Student: The target is RsfS, a ribosomal silencing factor from Waddliaceae, and the binder is a helical minibinder.

Target sequence: MSKDEIKMLQAIAQAIYDKKGVNIIAIDVKKSSSLTDYFLIAEGSVERHVSALASSVKETVKEMGGHIFHIDGDQLGDWVVMDCGQILIHLFVPALRDKYSLEELWHDGEIVDLNIQIKEA

Starting binder sequence: MRYKDAFKKIYKKYKNPRIMSLLEAIIVYYELNGKSDKELIEQLREAMEELGEPNFAEKFLDDFLEELKKQ

In silico complex, binder last:
């Protein structure tokens, strides 16, 4: 597991958390996936919130010297996928997250510690 | 590895990360759980119907089935 990839995952997860995204997980899929090394999956409350999360992720990836090669679903915003190469980011509204249950299909993958910093009251 | 190898041979033709992420997840899940080819094809077709991508579905399944025959 590359330190640069983990730092990128952690920064993306933190950006999502800071914008009130929820249920943030990352799965190491290097063992089985041809598409990527990691999936990062998170949830926004409605399409507009998912779009805001996607904008924050894009900014964070750029700030860390990464690239977004492709974005799918950003017109509607109910399920946005952002291809960062070694990380695929999935942002869902709740109904579609439950419908597709992507993280449950990857039960062979290993959960990555995202080290999200939670602000005190 | 038969299903994963077939997917690996064809996935670069397709530039839809949303669709491809779901299809790969199903393929890997079905391979790890020892499902039949028929069960896998039915699930892939159903998933693509729910996504509303019938032309993509037909093209992908043709390529995938052809590659499975080679594996």
């Amino acid at each position: 597991m590359s330190k640069d990839e983990i730092k990128m995952l952690q920064a993306i997860a933190q950006a999502i958390y800071d914008k009130k995204g929820v249920n943030i997980i990352a799965i190491d899929v290097k063992k089985s996936s041809s598409l990527t090394d990691y999936f990062l999956i998170a949830e926004g409350s409605v399409e507009r919130h998912v779009s805001a999360l996607a904008s924050s992720v894009k900014e964070t990836v750029k700030e860390m010297g990464g690239h977004i090669f492709h974005i799918d679903g950003d017109q509607l915003g109910d399920w946005v996928v952002m291809d960062c190469g070694q990380i695929l980011i999935h942002l869902f509204v709740p109904a579609l997250r439950d419908k597709y249950s992507l993280e449950e299909l990857w039960h062979d993958g290993e959960i990555v510690d995202l080290n999200i910093q939670i602000k005190e009251a | 590895m038969r299903y994963k190898d077939a997917f690996k041979k064809i996935y670069k033709k397709y530039k839809n990360p949303r669709i491809m992420s779901l299809l790969e997840a199903i393929i890997v899940y079905y391979e790890l759980n020892g499902k039949s080819d028929k069960e896998l094809i039915e699930q892939l077709r159903e998933a693509m119907e729910e996504l509303g991508e019938p032309n993509f579905a037909e093209k992908f399944l043709d390529d995938f089935l052809e590659e499975l025959k080679k594996q």

What is the site like?

Tutor: It includes a strand surface bearing the target's His70, Asp72, Trp79 and Val81, a loop from Ser32 to Leu35, and a helical stretch with Tyr100, Leu102, Leu105 and Trp106. The binder's second helix lies across all three, flanked by its first and third. Every structure here, and every gain, loss or tie, is a computational estimate rather than a measurement.

Student: Does the first candidate, K8Y/I26T/L51I, retain, exceed or fall short of the starting design's predicted binding?

Tutor: It falls far short, with no reliable pose. Originally, binder Lys8 rests on target Ser34, Ile26 grazes target Leu105, and Leu51 packs against target Trp79 and Tyr100. Branching near the backbone may suit these helical positions poorly, but the mutations can't be judged separately.

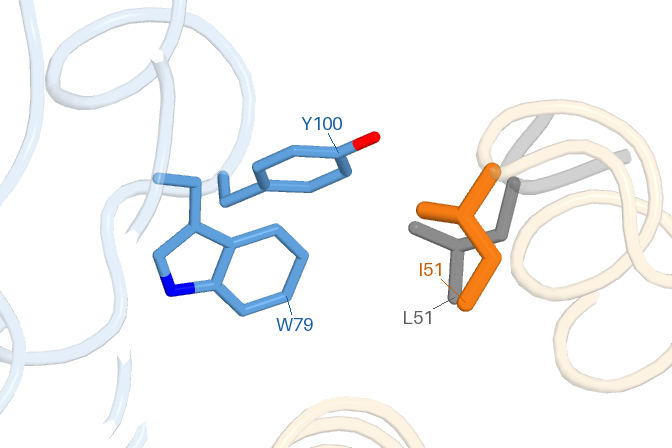
L51I beside target Trp79 and Tyr100, with the old side chain gray, the new one orange and target residues blue. Each close-up shows one of several predicted models, with close polar atoms joined by dashes; the text goes by what most predictions agree on, which may be fewer bonds.

Student: If we introduce N16R/R18I/E24W, should we expect improvement?

Tutor: No, expect a steep decline, with no dependable placement. Binder Glu24 hydrogen-bonds to target Ser33 and the backbone of Ser34 and Leu35. Tryptophan cannot accept those bonds, and isoleucine cannot make binder Arg18's side-chain bond to the backbone of target Trp79. Either loss could matter.

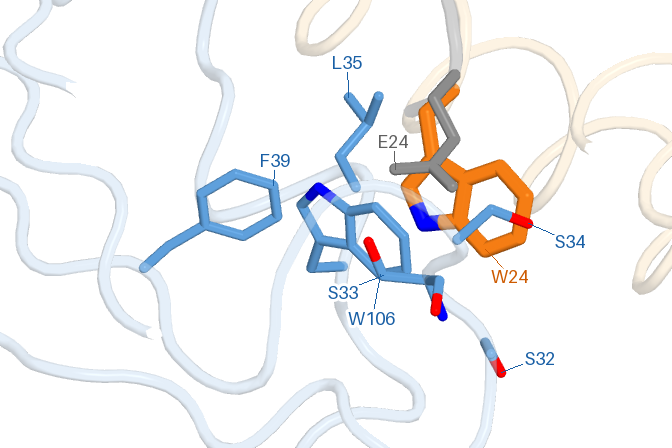
E24W, laid onto the earlier design's pose, near target Ser33, Ser34, Leu35 and Trp106.

Student: Is K15S/R18H/S21T/N33A a weaker or stronger partner?

Tutor: Much weaker, it appears, and its position is uncertain. Binder Lys15 and Asn33 have little target contact to lose, so suspicion falls on Arg18, which lies against target Asp72, Trp79 and Val81, and Ser21, which hydrogen-bonds to target His90.

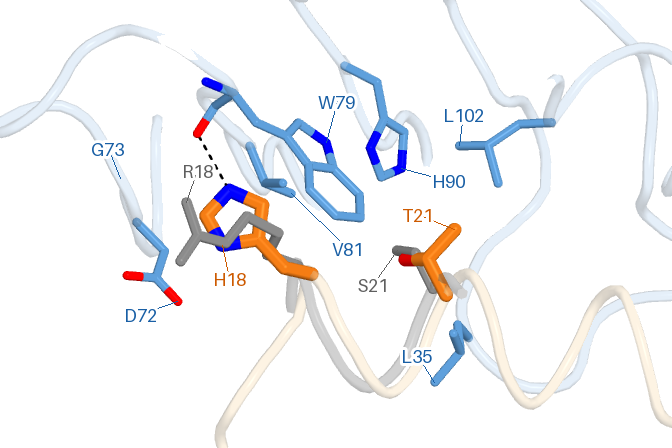
R18H and S21T with target Asp72, Trp79, Val81 and His90.

Student: True or false: relative to the start, K4I/K15S/P17L would favor binding.

Tutor: True, by a large predicted margin, so it becomes the running best. Binder Leu17 keeps proline's packing on target His70, Asp72 and Val81, reaches Leu88, and hydrogen-bonds to Asp72 through its backbone, whose amide hydrogen proline lacks. Binder Arg18 trades its bond to target Trp79 for a salt bridge with Asp78. Since the binder's Ile4 and Ser15 make little or no contact, Leu17 is the likeliest contributor.

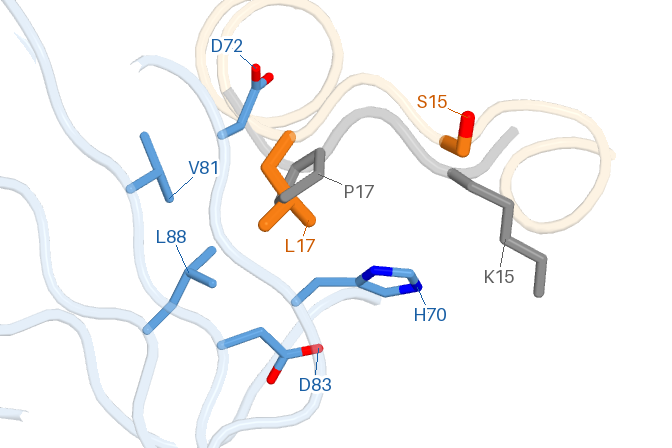
P17L and K15S with target His70, Asp72, Val81 and Leu88.

Student: So if I add F7I/K8G/M20V to that, does predicted binding go down?

Tutor: Yes, it drops sharply. Binder Phe7 packs on target Ser34 and Leu35, and Lys8 on Ser34, whereas isoleucine and glycine only brush Ser34. Binder Val20 gains packing on target Leu35, apparently too little compensation. Glycine may also loosen the first helix.

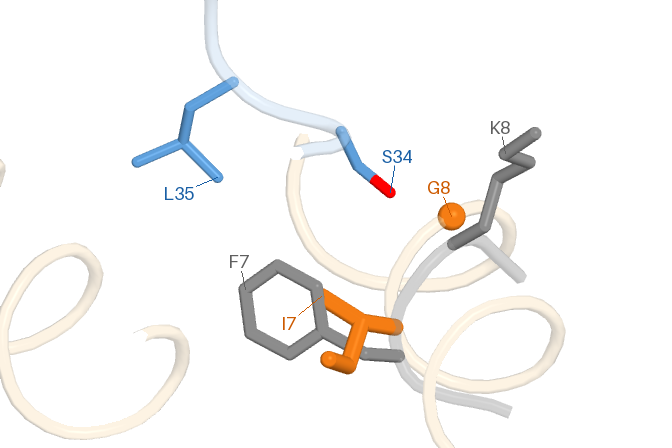
F7I and K8G beside target Ser34 and Leu35.

Student: Say whether R18Q/D37E/I41L/L51M raises predicted binding.

Tutor: It does, and this is the new running best. Binder Gln18 gives up arginine's salt bridge to target Asp78 and its contacts with Asp72 and Gly73, but hydrogen-bonds to the backbone of Trp79. Flexible binder Met51 reaches both target Trp79 and Tyr100, where leucine in the previous best reaches only Tyr100. The binder's Glu37 and Leu41 make no steady target contact. Better engagement of Trp79 plausibly explains the gain.

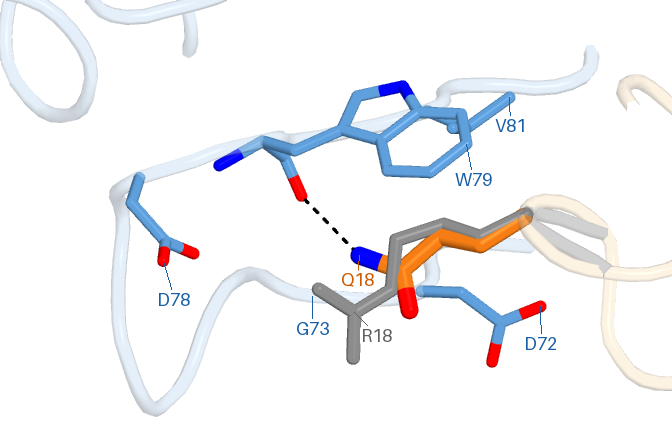
R18Q with target Asp72, Gly73, Asp78, Trp79 and Val81.

Student: Does L17F/L22V/A25L retain, exceed or fall short of the running best?

Tutor: It is predicted to fall far short, with no trustworthy pose. Binder Ala25 sits against target Leu105 and Trp106, and Leu22 against Tyr100 and Leu102. All three replacements remain hydrophobic, so shape is the likely problem: positions 17 and 25 grow while 22 shrinks.

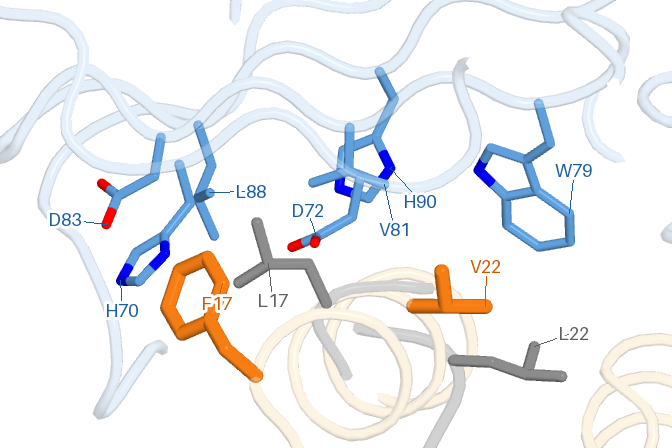
L17F and L22V with target residues including His70, Trp79, Val81 and Leu88.

Student: With Y11H/V28I/Y29Q, should we expect the binder to improve?

Tutor: No, expect a large decline. Binder His11 still packs on target Ser34 and Leu35 but lacks tyrosine's hydrogen bond to the Ser34 backbone, perhaps being too short. Binder Gln29 hardly meets target Leu105, where tyrosine covers both it and His107. Binder Ile28 keeps valine's contacts with target Ser32 and Trp106.

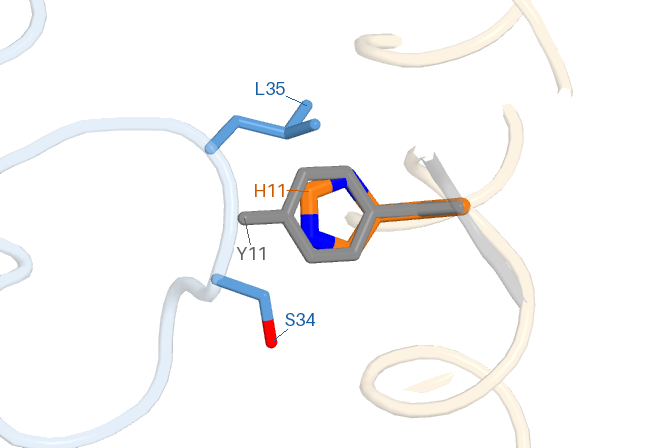
Y11H beside target Ser34 and Leu35.

Student: Would Q18A/A25N/V28W/M51L make a weaker or stronger partner?

Tutor: Far weaker, it appears, and no convincing complex emerges. Alanine removes the binder's Gln18 side-chain bond to target Trp79. Binder positions 25 and 28 both face target Trp106, and a polar asparagine and a bulky tryptophan could each spoil that fit.

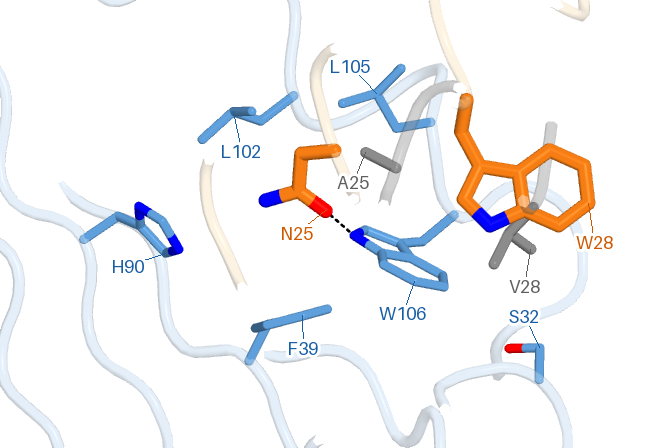
A25N and V28W with target Ser32, Leu105 and Trp106.

Student: True or false: Y11H/Y29Q/L32K would favor binding over the running best.

Tutor: False; it is predicted to disfavor binding heavily. Binder Lys32 turns leucine's packing on target Asp108 into a salt bridge, but binder His11 again lacks the bond to target Ser34, and Gln29 keeps target Leu105 without His107. Both candidates replacing these tyrosines fare badly, though neither tells us which matters more.

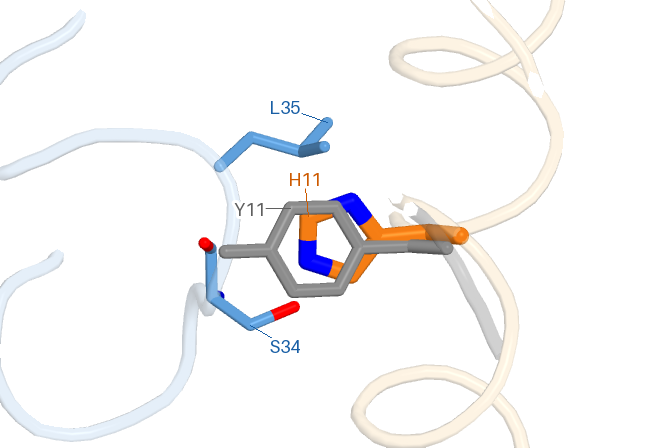
Y11H with target Ser34 and Leu35.

Student: If I introduce N16Y/L17N/V28T/Y29E, does predicted binding go down?

Tutor: Yes, steeply, and the pose is unresolved. Binder Asn16 only skims target Asp72, but Leu17, Val28 and Tyr29 pack on target residues including Val81, Trp106 and Leu105, respectively. Making all three more polar probably sacrifices hydrophobic contact.

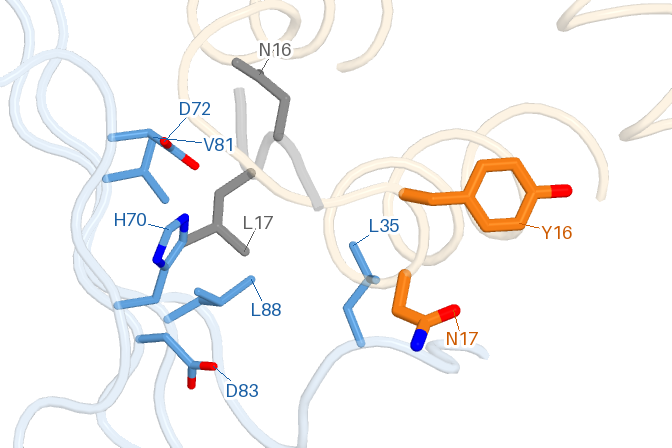
L17N and N16Y, laid onto the earlier design's pose, near target His70, Asp72, Val81 and Leu88.

Student: Say whether S15K/Q18E/V28M/M51E raises predicted binding.

Tutor: It doesn't; it lowers it greatly, leaving no credible pose. The binder's Gln18 and Met51 both lie against target Trp79. Glutamates would put negative charge beside that ring, with position 18 also near target Asp72 and Asp78. Repulsion and the cost of burying charge are plausible causes.

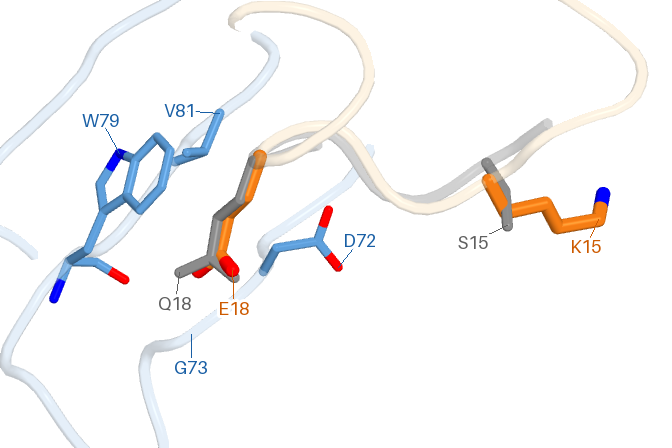
Q18E and S15K with target Asp72, Gly73, Trp79 and Val81.

Student: Does F7Y/V28I/M51L retain, exceed or fall short of the running best's predicted binding?

Tutor: It falls short, clearly but not drastically. Binder Tyr7 only grazes target Ser34 and Leu35, where phenylalanine packs, and binder Tyr11 loses its bond to Ser34. Binder Leu51 keeps target Tyr100 but loses Trp79, while Ile28 preserves valine's contacts. The added hydroxyl may unsettle the first helix against the target loop.

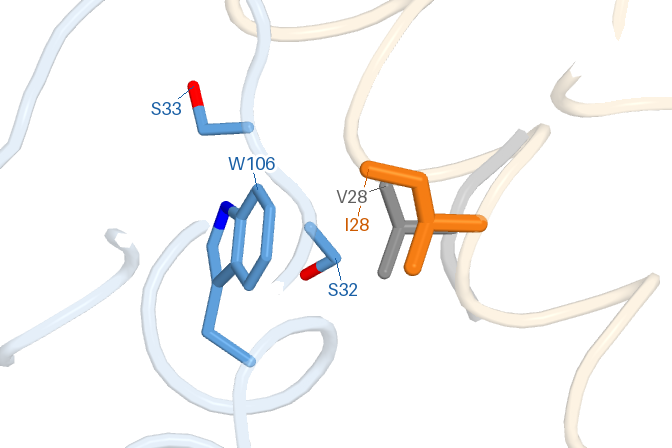
V28I with target Ser32, Ser33 and Trp106.

Student: Should we expect improvement from Y11S/A25F/M51R?

Tutor: No, expect a severe decline, without a settled pose. Serine is probably too short for binder Tyr11's bond to target Ser34, phenylalanine may crowd target Leu105 and Trp106, and arginine brings charge to binder Met51's aromatic neighbors. Every candidate enlarging binder Ala25 lacks a reliable pose, though each carries other mutations.

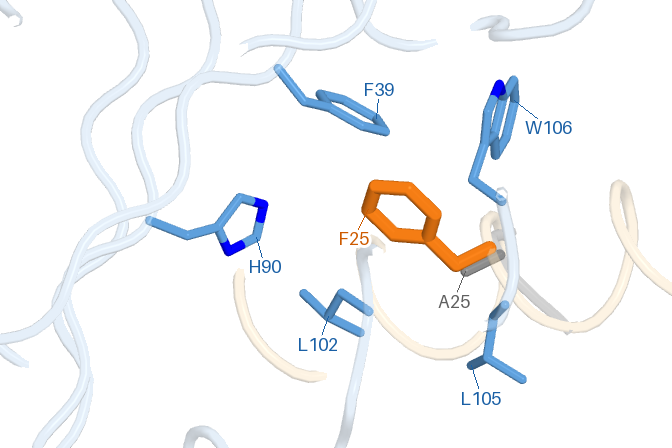
A25F with target Phe39, His90, Leu102, Leu105 and Trp106.

Student: Is K8Y/E24N/I26V a weaker or stronger partner?

Tutor: Considerably weaker, it appears. Binder Tyr8 packs on target Ser34 as lysine does, and Val26, like isoleucine, just brushes target Leu105. The conspicuous change is binder Asn24, which still packs on target Leu35 and Trp106 but makes none of glutamate's hydrogen bonds to the loop. Shorter and uncharged, it seems unable to grip that backbone.

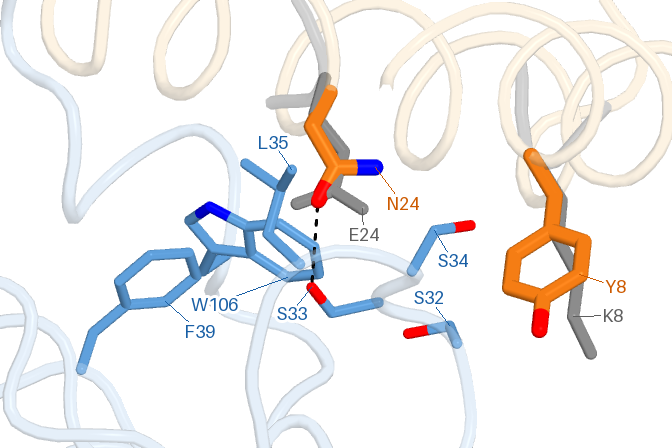
E24N and K8Y with target Ser33, Ser34, Leu35 and Trp106.

Student: True or false: L17Y/L22F/E24H/E50Y would favor binding relative to the running best.

Tutor: False; predicted binding is far poorer, with no reliable placement. Histidine removes the carboxylate with which binder Glu24 holds the target loop. Rings also replace the binder's Leu17 and Leu22, which may be snugly fitted already, and Glu50, which lies against target Lys99. Any of these could contribute.

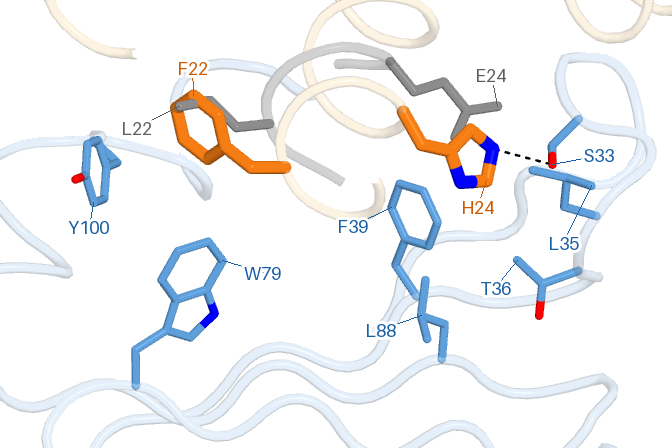
E24H and L22F with target Ser33, Leu35, Trp79 and Tyr100.

Student: Which design comes out best overall?

Tutor: The one combining K4I/K15S/P17L with R18Q/D37E/I41L/L51M. Its predicted binding is far better than the start's, and its interface is modelled with confidence.

Final sequence: MRYIDAFKKIYKKYSNLQIMSLLEAIIVYYELNGKSEKELLEQLREAMEEMGEPNFAEKFLDDFLEELKKQ

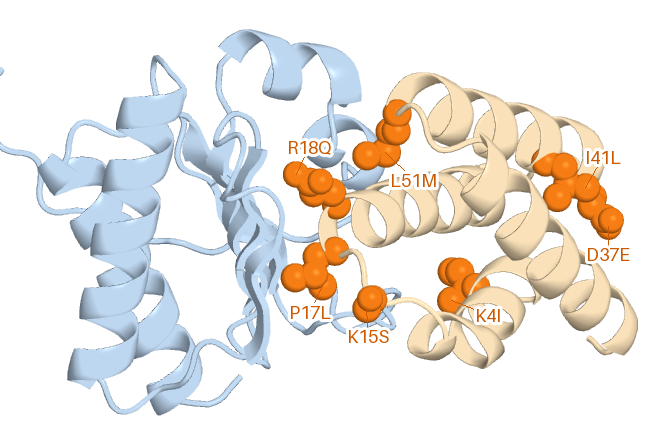
The whole final complex, with the target pale blue, the binder pale orange and side chains that differ from the start as orange spheres.

Student: What does this target want from a binder?

Tutor: Mutations always come in groups here, so single-position preferences are inferences. At the target's Ser33 to Leu35 loop, the predictions favor hydrogen bonding from binder Glu24 and Tyr11, with Phe7 packing alongside. On the strands, they favor leucine at binder position 17, reaching target Val81 and Leu88, with glutamine at 18 and methionine at 51 engaging target Trp79. Binder Ser21 stays in the best design too.

Against the target's Tyr100 to His107 stretch, they favor closely fitted binder side chains: leucine at 22, small alanine at 25, valine at 28 and aromatic tyrosine at 29. They disfavor extra bulk at 25, rings replacing Leu17 or Leu22, acidic residues at 18, charge at 51, and giving up the hydrogen bonds to the target's loop, even in a design that gains a salt bridge elsewhere.